Nanobody swaps against UPF0125 protein GL2_20610

The target is UPF0125 protein GL2_20610 from Gammaproteobacteria: MTEDKMISVEVVYALPHEQRLMRLLVKQGTTAREALIRSGIPEEYPEVDPDSAKMGIFAQPFGSKGLPPAENYQLQPGDRVEVYRPLIADPKEARKQRAEKAKRLAEKKKDAEGP

The starting nanobody, numbered sequentially rather than by an antibody scheme: QVQLVESGGGLVQAGDSLRLSCAASGRYFGRNDYGWFRQALGKEREFVAVILGDDGSAYYTDSVKGRFTISRDNAKNTVYLQMNSLKPEDTAVYYCARIGTEDPESYEDLSFVNYWGQGTQVTVSS

Modelled complex:
């Protein structure tokens, strides 16, 4: 459709002490995966893979219990797409990612509180 | 990391032309929408122009239509604002922005700006 209706949606990535929320106004027919890419969240948070990150809506994962996969879920007005933190089974990688996350939070807290 | 770096500002005379550049350092440049905003001293930041990534459509605030042209070069990850027939009223800090709205009615809503550049000063003397 060339005369596209716009819909308001949100993409949220929940961290232990904060949420990163991005508001988007996108064309009807935009998918949940597409909204993740446009949000900039994968660029800010390297652990979020734009092509494979697990996501959901209303606390229900896409691709389960009657929901299509994120790549096929067409957003509805007012939807809030939830990006899940990646599951890590490798102890070395888990320790590395915890260290990187702590660094990011310290930098963000320092910016918010000043020097 | 999403980074937007403006350049090309300066002091010019009324009637002159100036071209601003915005180098984008994030991924997915060609899939994203970008705009230029400006903030004159003592005023709120306002929409100037937007260029959409998917079809290259461009939109402008009324006061710059016919004088300003927004464009992009996907090979260089760069957005441009060509400003012709400059007026003293165009004096402002100009900001490159990555935006989260495709609706022209919402370009003035700054809550849809996802990332801002540092700004570049344009001063137009009479």
């Amino acid at each position: 459709m060339t005369e596209d209706k716009m819909i308001s949606v949100e993409v949220v990535y929940a961290l232990p002490h904060e949420q990163r929320l991005m508001r988007l106004l996108v064309k009807q027919g935009t998918t949940a995966r597409e909204a993740l890419i446009r949000s900039g969240i994968p660029e800010e948070y390297p652990e979020v893979d734009p092509d494979s990150a697990k996501m959901g809506i209303f606390a229900q994962p896409f691709g389960s219990k009657g929901l299509p996969p994120a790549e096929n879920y067409q957003l509805q007005p007012g939807d809030r797409v939830e990006v899940y933190r990646p599951l890590i089974a490798d102890p070395k990688e888990a320790r590395k990612q915890r260290a990187e996350k702590a660094k990011r939070l310290a930098e963000k807290k320092k910016d918010a509180e000043g020097p | 990391q999403v980074q937007l770096v403006e350049s090309g500002g300066g002091l010019v005379q009324a009637g002159d032309s100036l071209r601003l550049s915005c180098a984008a350092s994030g991924r997915y440049f060609g899939r994203n929408d970008y705009g230029w905003f400006r903030q004159a001293l003592g005023k709120e930041r306002e929409f100037v122009a937007v260029i959409l990534g998917d079809d290259g459509s461009a939109y402008y605030t009324d006061s710059v239509k016919g004088r300003f042209t927004i464009s992009r070069d996907n090979a260089k990850n760069t957005v441009y604002l060509q400003m012709n027939s400059l007026k003293p009223e165009d004096t402002a800090v100009y900001y490159c922005a990555r935006i989260g709205t495709e609706d022209p009615e919402s370009y003035e809503d700054l809550s849809f700006v996802n990332y801002w550049g540092q700004g570049t000063q344009v001063t137009v003397s009479s």

The structures and binding effects described here may be plausible, but all are computed, not measured.

Trial 1 makes the swap E102Y in CDR3. The glutamate lies against target M6 and K27, hydrogen-bonds to the backbones of L25 and K27, and forms a salt bridge with R38. The variant is inferior by the score, so the starting design remains the current lead. Tyrosine cannot be placed reliably; lost charge or added bulk may be responsible.

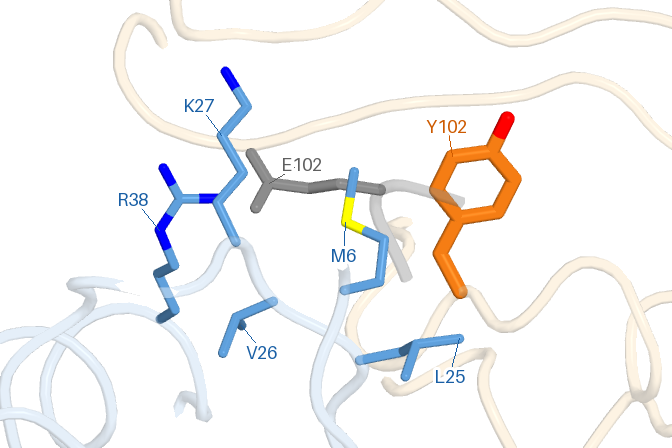
E102Y, with the old side chain gray, the new one orange, and target M6, L25, V26, K27 and R38 blue. In every panel, a dashed line is a polar contact in that particular model; the description keeps to bonds found in a majority of the models.

Trial 2 pairs E102Y with T101A, which shortens a threonine resting on target L25. The pair is computed to be unfavorable. Its binding mode is uncertain, and since E102Y is already unfavorable alone, little can be said about the alanine.

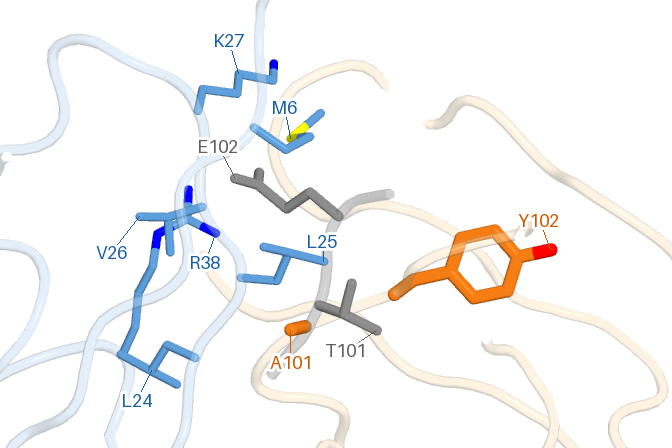
T101A and E102Y near target M6, L25, K27 and R38.

Trial 3 combines N32Q in CDR1 with L52R in CDR2. The asparagine grazes target R38, and the leucine has no consistent partner. These swaps are predicted to boost binding greatly, and both enter the current lead. Their own contacts do not explain why: Q32 only brushes target I37 and R38, and R52 sits near the likewise positive target K27. The loops may settle differently, since binder I99 and G100 gain backbone hydrogen bonds to target R38 and binder Y28 reaches target E43. Meanwhile binder E102 loses its salt bridge and Y115 its packing against target E44.

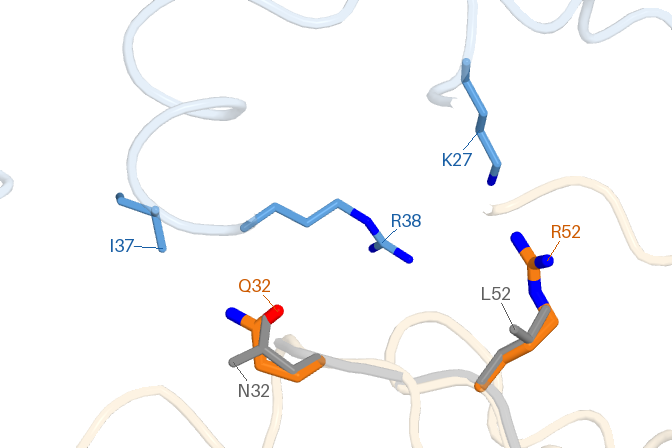
N32Q and L52R with target K27, I37 and R38.

Trial 4 brings R31Y in CDR1 and G100M in CDR3. The arginine hardly reaches target I37, while the glycine backbone hydrogen-bonds to target L25 and R38. Superior by the score, this variant becomes the current lead. Y31 hydrogen-bonds to target R33 and lies against E34 and I37; M100 keeps the L25 bond and adds contact with target M22 and L24. Several backbone hydrogen bonds with target R38 go, but binder E102 regains its salt bridge, and Q32 and N114 bond to the target backbone. Both new side chains probably cover more nonpolar surface, though this trial cannot separate their shares.

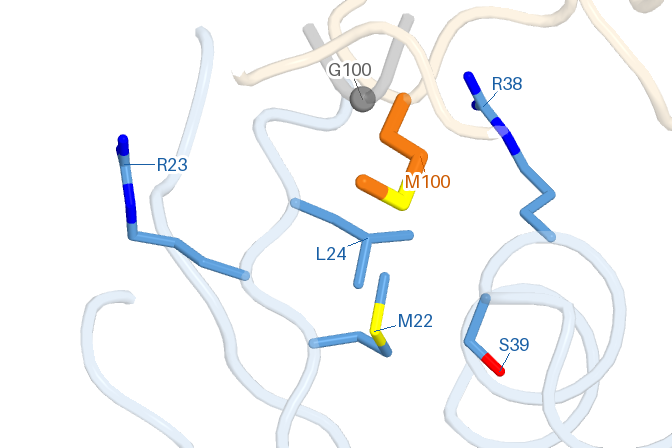
G100M beside target M22, R23, L24, R38 and S39.

Trial 5 tests I99W, at a CDR3 residue in only glancing contact with target R38. The swap is predicted to diminish binding sharply. No dependable complex emerges, but the large indole may distort a loop whose neighboring residues bond to the target.

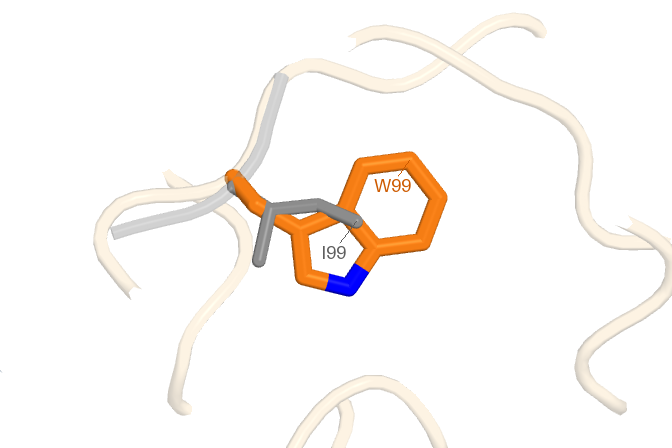
I99W, with no target residue near enough to be drawn.

Trial 6 makes R98L and F112M in CDR3. Binder R98 forms a salt bridge with target E43, and F112 rests on target R23 and L25. By the score, the result is far inferior to the current lead. The new contacts are unresolved; losing the charge pair, the aromatic face or both could account for it.

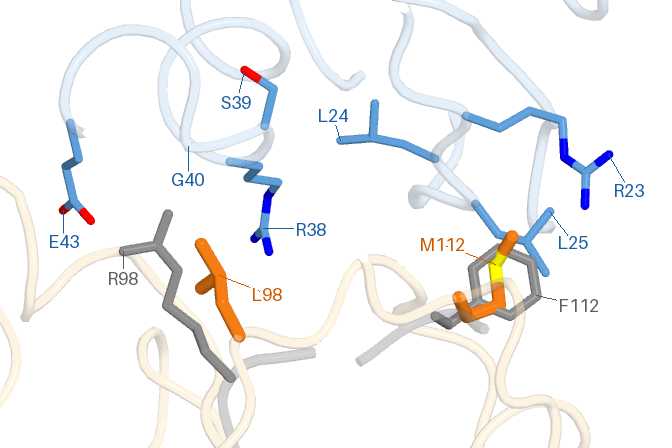
R98L and F112M near target R23, L25, G40 and E43.

Trial 7 changes that same phenylalanine on target R23 and L25 alone, as F112W. The swap is computed to be favorable and is carried forward. Tryptophan keeps both contacts and adds target L24, while binder M100 now also meets target S39. The broader ring likely covers this target strand more fully.

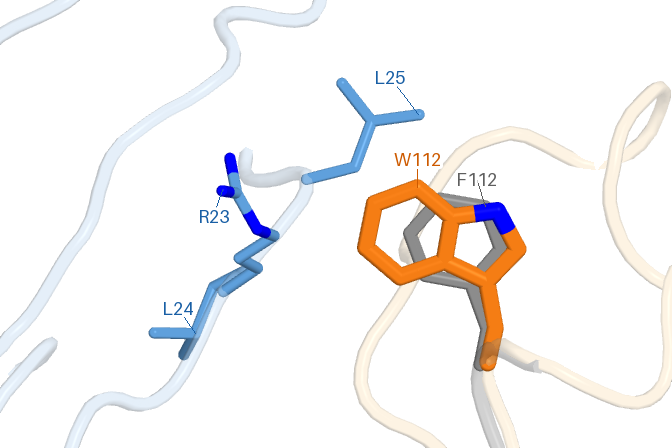
F112W against target R23, L24 and L25.

Trial 8 puts Y28V and D33K into CDR1. The tyrosine sits against target I37 and P50, and the aspartate pairs with target R38. Together they are computed to be strongly unfavorable. V28 merely skims target E43, K33 finds no lasting partner, and the nanobody shifts, giving up bonds to target R33 and K27. Removing the ring and placing a positive charge near R38 are both plausible causes.

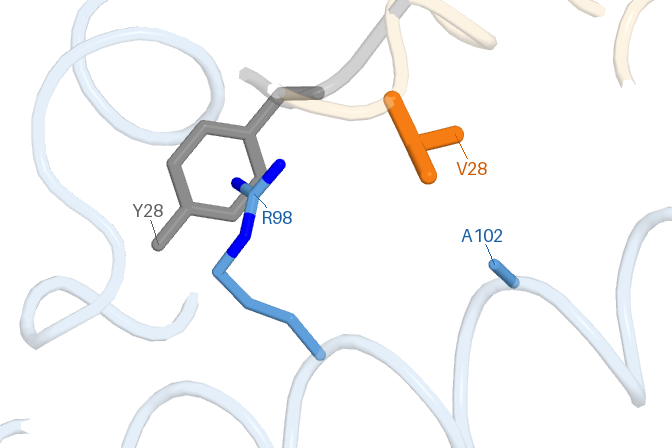
Y28V with the target's R98 and A102.

Trial 9 restores two starting residues through Y31R and W112F. The tyrosine engages target R33, E34 and I37, and the tryptophan spans target R23 to L25. The double reversal is far inferior by the score. R31 makes only faint contact with target E34 and R38, and F112 misses L24, suggesting that the lead benefits from the coverage its two rings provide.

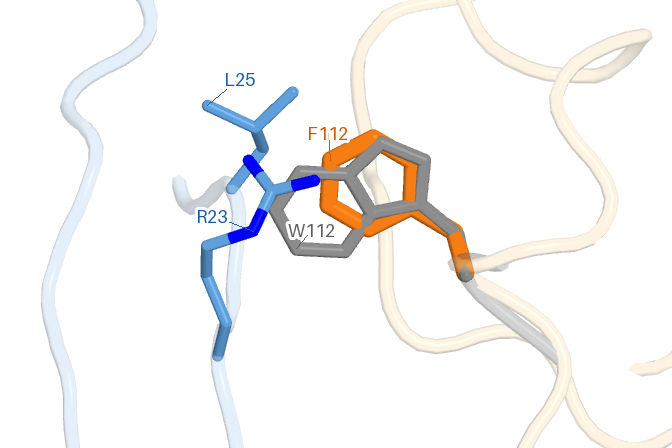
W112F beside target R23 and L25.

Trial 10 is D103Y, at a CDR3 aspartate nestled against target M6 and L25. It is predicted to diminish binding greatly, and the tyrosine has no trustworthy placement. Although these target neighbors are hydrophobic, there may be too little room for a ring, or the aspartate may help shape the loop.

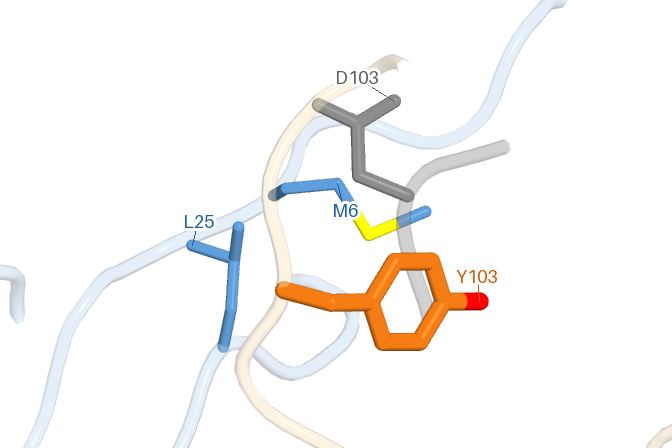
D103Y next to target M6 and L25.

Trial 11 joins T101L with E102Q. The threonine touches target L25; the glutamate contacts target M6 and L25 through K27 and pairs with R38. The combination is computed to be highly unfavorable, with no clear bound arrangement. Glutamine is about the size of glutamate, so the missing charge is a suspect, as with E102Y, but the leucine could also contribute.

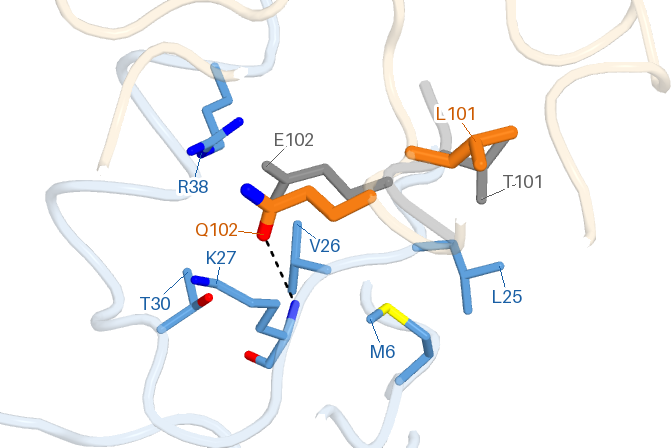
T101L and E102Q among target M6, L25, K27, T30 and R38.

Trial 12 replaces two binder arginines, with R27Y in CDR1 and R98F. Both engage target E43, the first through a backbone hydrogen bond and the second through a salt bridge. The score rates the variant far inferior. Y27 keeps its bond and meets the target's R98, A99 and A102, while F98 leans on target G40. Binder Y31 loses hold of target R33 and I37. As in trial 6, the lost salt bridge is a likely cost, though neither trial isolates it.

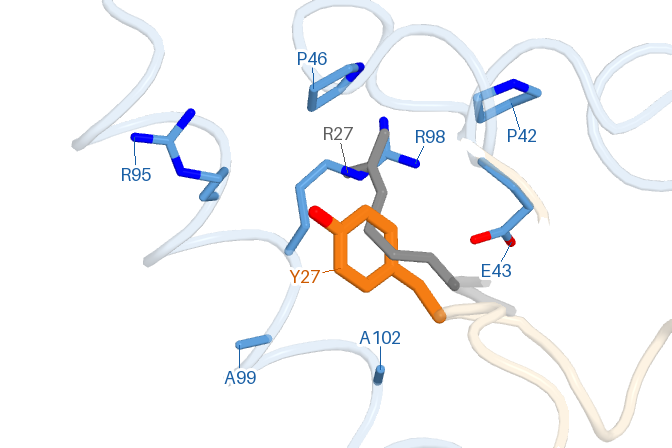
R27Y with the target's E43, R98, A99 and A102.

Trial 13 makes F29K and M100E. Binder F29 has no regular contact with the target, whereas M100 lies against target M22, L24 and S39 and bonds to the L25 backbone. These swaps are predicted to diminish binding severely. Their contacts cannot be assigned, but a carboxylate probably suits that largely nonpolar patch poorly, and lysine might disturb the fold of CDR1.

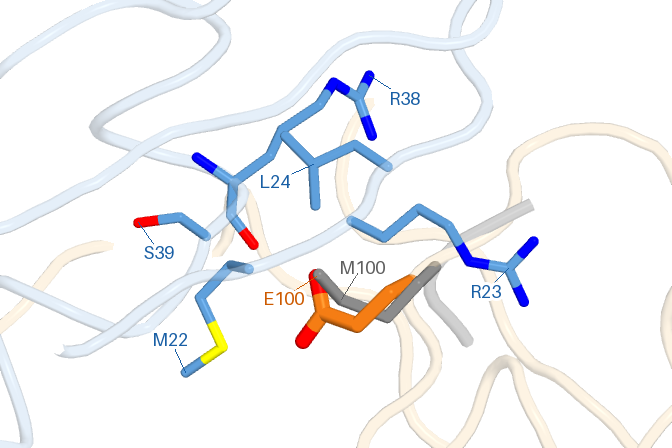
M100E near target M22, L24, R38 and S39.

Trial 14 removes a hydroxyl with Y31F and a ring with Y115S. Y31 hydrogen-bonds to target R33 and touches E34 and I37, while Y115 in CDR3 just reaches target G40. The pair is computed to be unfavorable. F31 retains only I37, and S115 has no stable contact. The hydroxyl at position 31 may therefore matter, though the serine could share the blame.

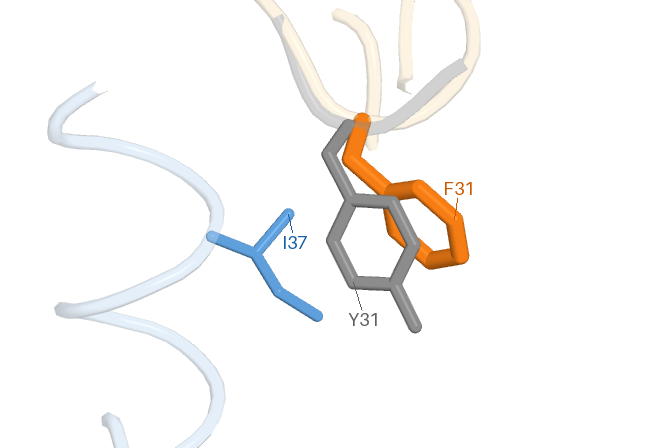
Y31F beside target I37.

Trial 15 combines D54S in CDR2 with M100L. The aspartate forms a salt bridge with target K27, and the methionine covers target M22, L24 and S39. The variant is superior by the score and takes over as the current lead. S54 hydrogen-bonds to K27, and L100 keeps L24, S39 and the L25 backbone bond while giving up M22. Binder R27 gains a salt bridge with target D49 and Y28 a hydrogen bond to target D51, although binder D55 nears the similarly charged target D4. The gain may come partly from those new CDR1 bonds, and neither swap can be credited alone.

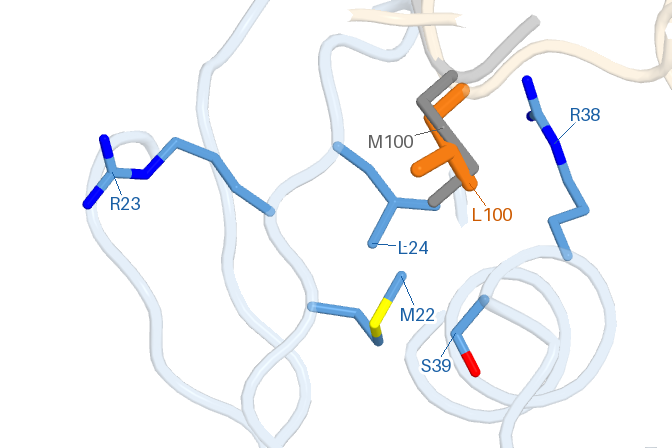
M100L with target M22, R23, L24, R38 and S39.

Trial 16 uses D33E to lengthen the aspartate paired with target R38. Predicted binding is essentially unchanged, and the current lead keeps D33. E33 only brushes R38, and binder T101 gains contact with target L25 as D103 loses it. This salt bridge appears dispensable, at least while the position stays acidic.

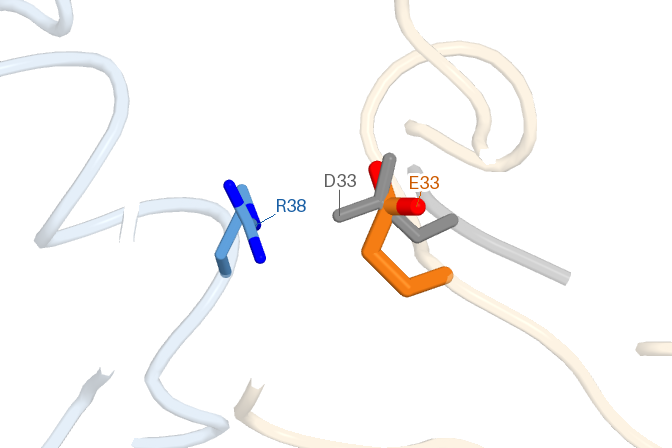
D33E next to target R38.

Trial 17 makes R27I and Y31R. Binder R27 pairs with target D49, and Y31 engages target R33, E34 and I37. The swaps are computed to be very unfavorable. I27 scarcely meets target E43, R31 offers a backbone hydrogen bond to target R38, and binder L100 and N114 both lose target S39. Arginine again seems a poor substitute for tyrosine beside this helix, and the lost D49 pairing may add to the cost.

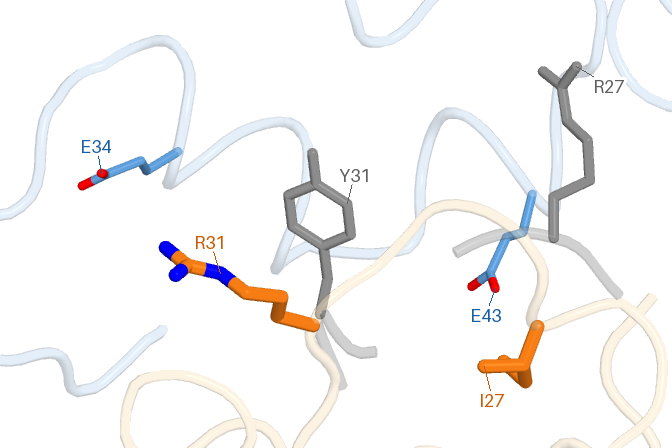
R27I and Y31R near target E34 and E43.

The best design overall comes from trial 15. It carries R31Y, N32Q, L52R, D54S, G100L and F112W, and is far superior to the start by the score.

Its sequence is: QVQLVESGGGLVQAGDSLRLSCAASGRYFGYQDYGWFRQALGKEREFVAVIRGSDGSAYYTDSVKGRFTISRDNAKNTVYLQMNSLKPEDTAVYYCARILTEDPESYEDLSWVNYWGQGTQVTVSS

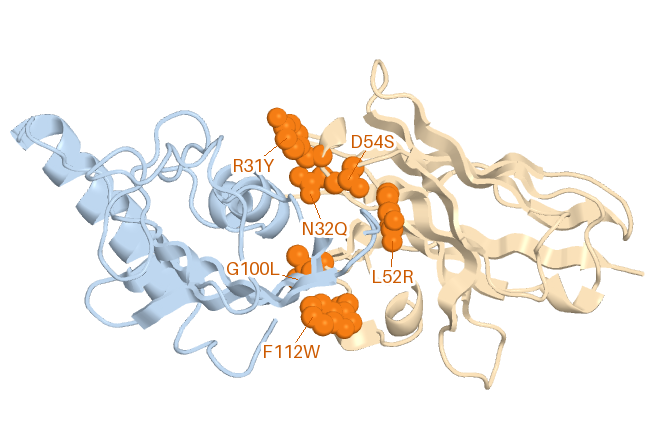
The whole final complex, with the target pale blue, the binder pale orange and the side chains that differ from the start as orange spheres.

The predictions favor a binder whose CDR3 follows the target strand from M22 to K27, with backbone hydrogen bonds from binder positions 100 and 102 to target L25. They prefer a nonpolar leucine or methionine at 100, tryptophan at 112 and aspartate at 103, along with binder E102 facing target R38 and binder R98 facing target E43. In CDR1 they favor tyrosine at 31 against target R33, E34 and I37, with binder R27 and Y28 reaching the target loop from D49 to D51; either acid serves at binder position 33. Binder Q32, R52 and S54 belong to the favored design, but were tested only in paired swaps. The predictions argue against large aromatics at binder positions 99, 102 and 103. Less certainly, because the evidence comes from pairs, they also discourage a charge at 100, lysine at 33, and removal of the arginines at 27 and 98 or the tyrosines at 28 and 31.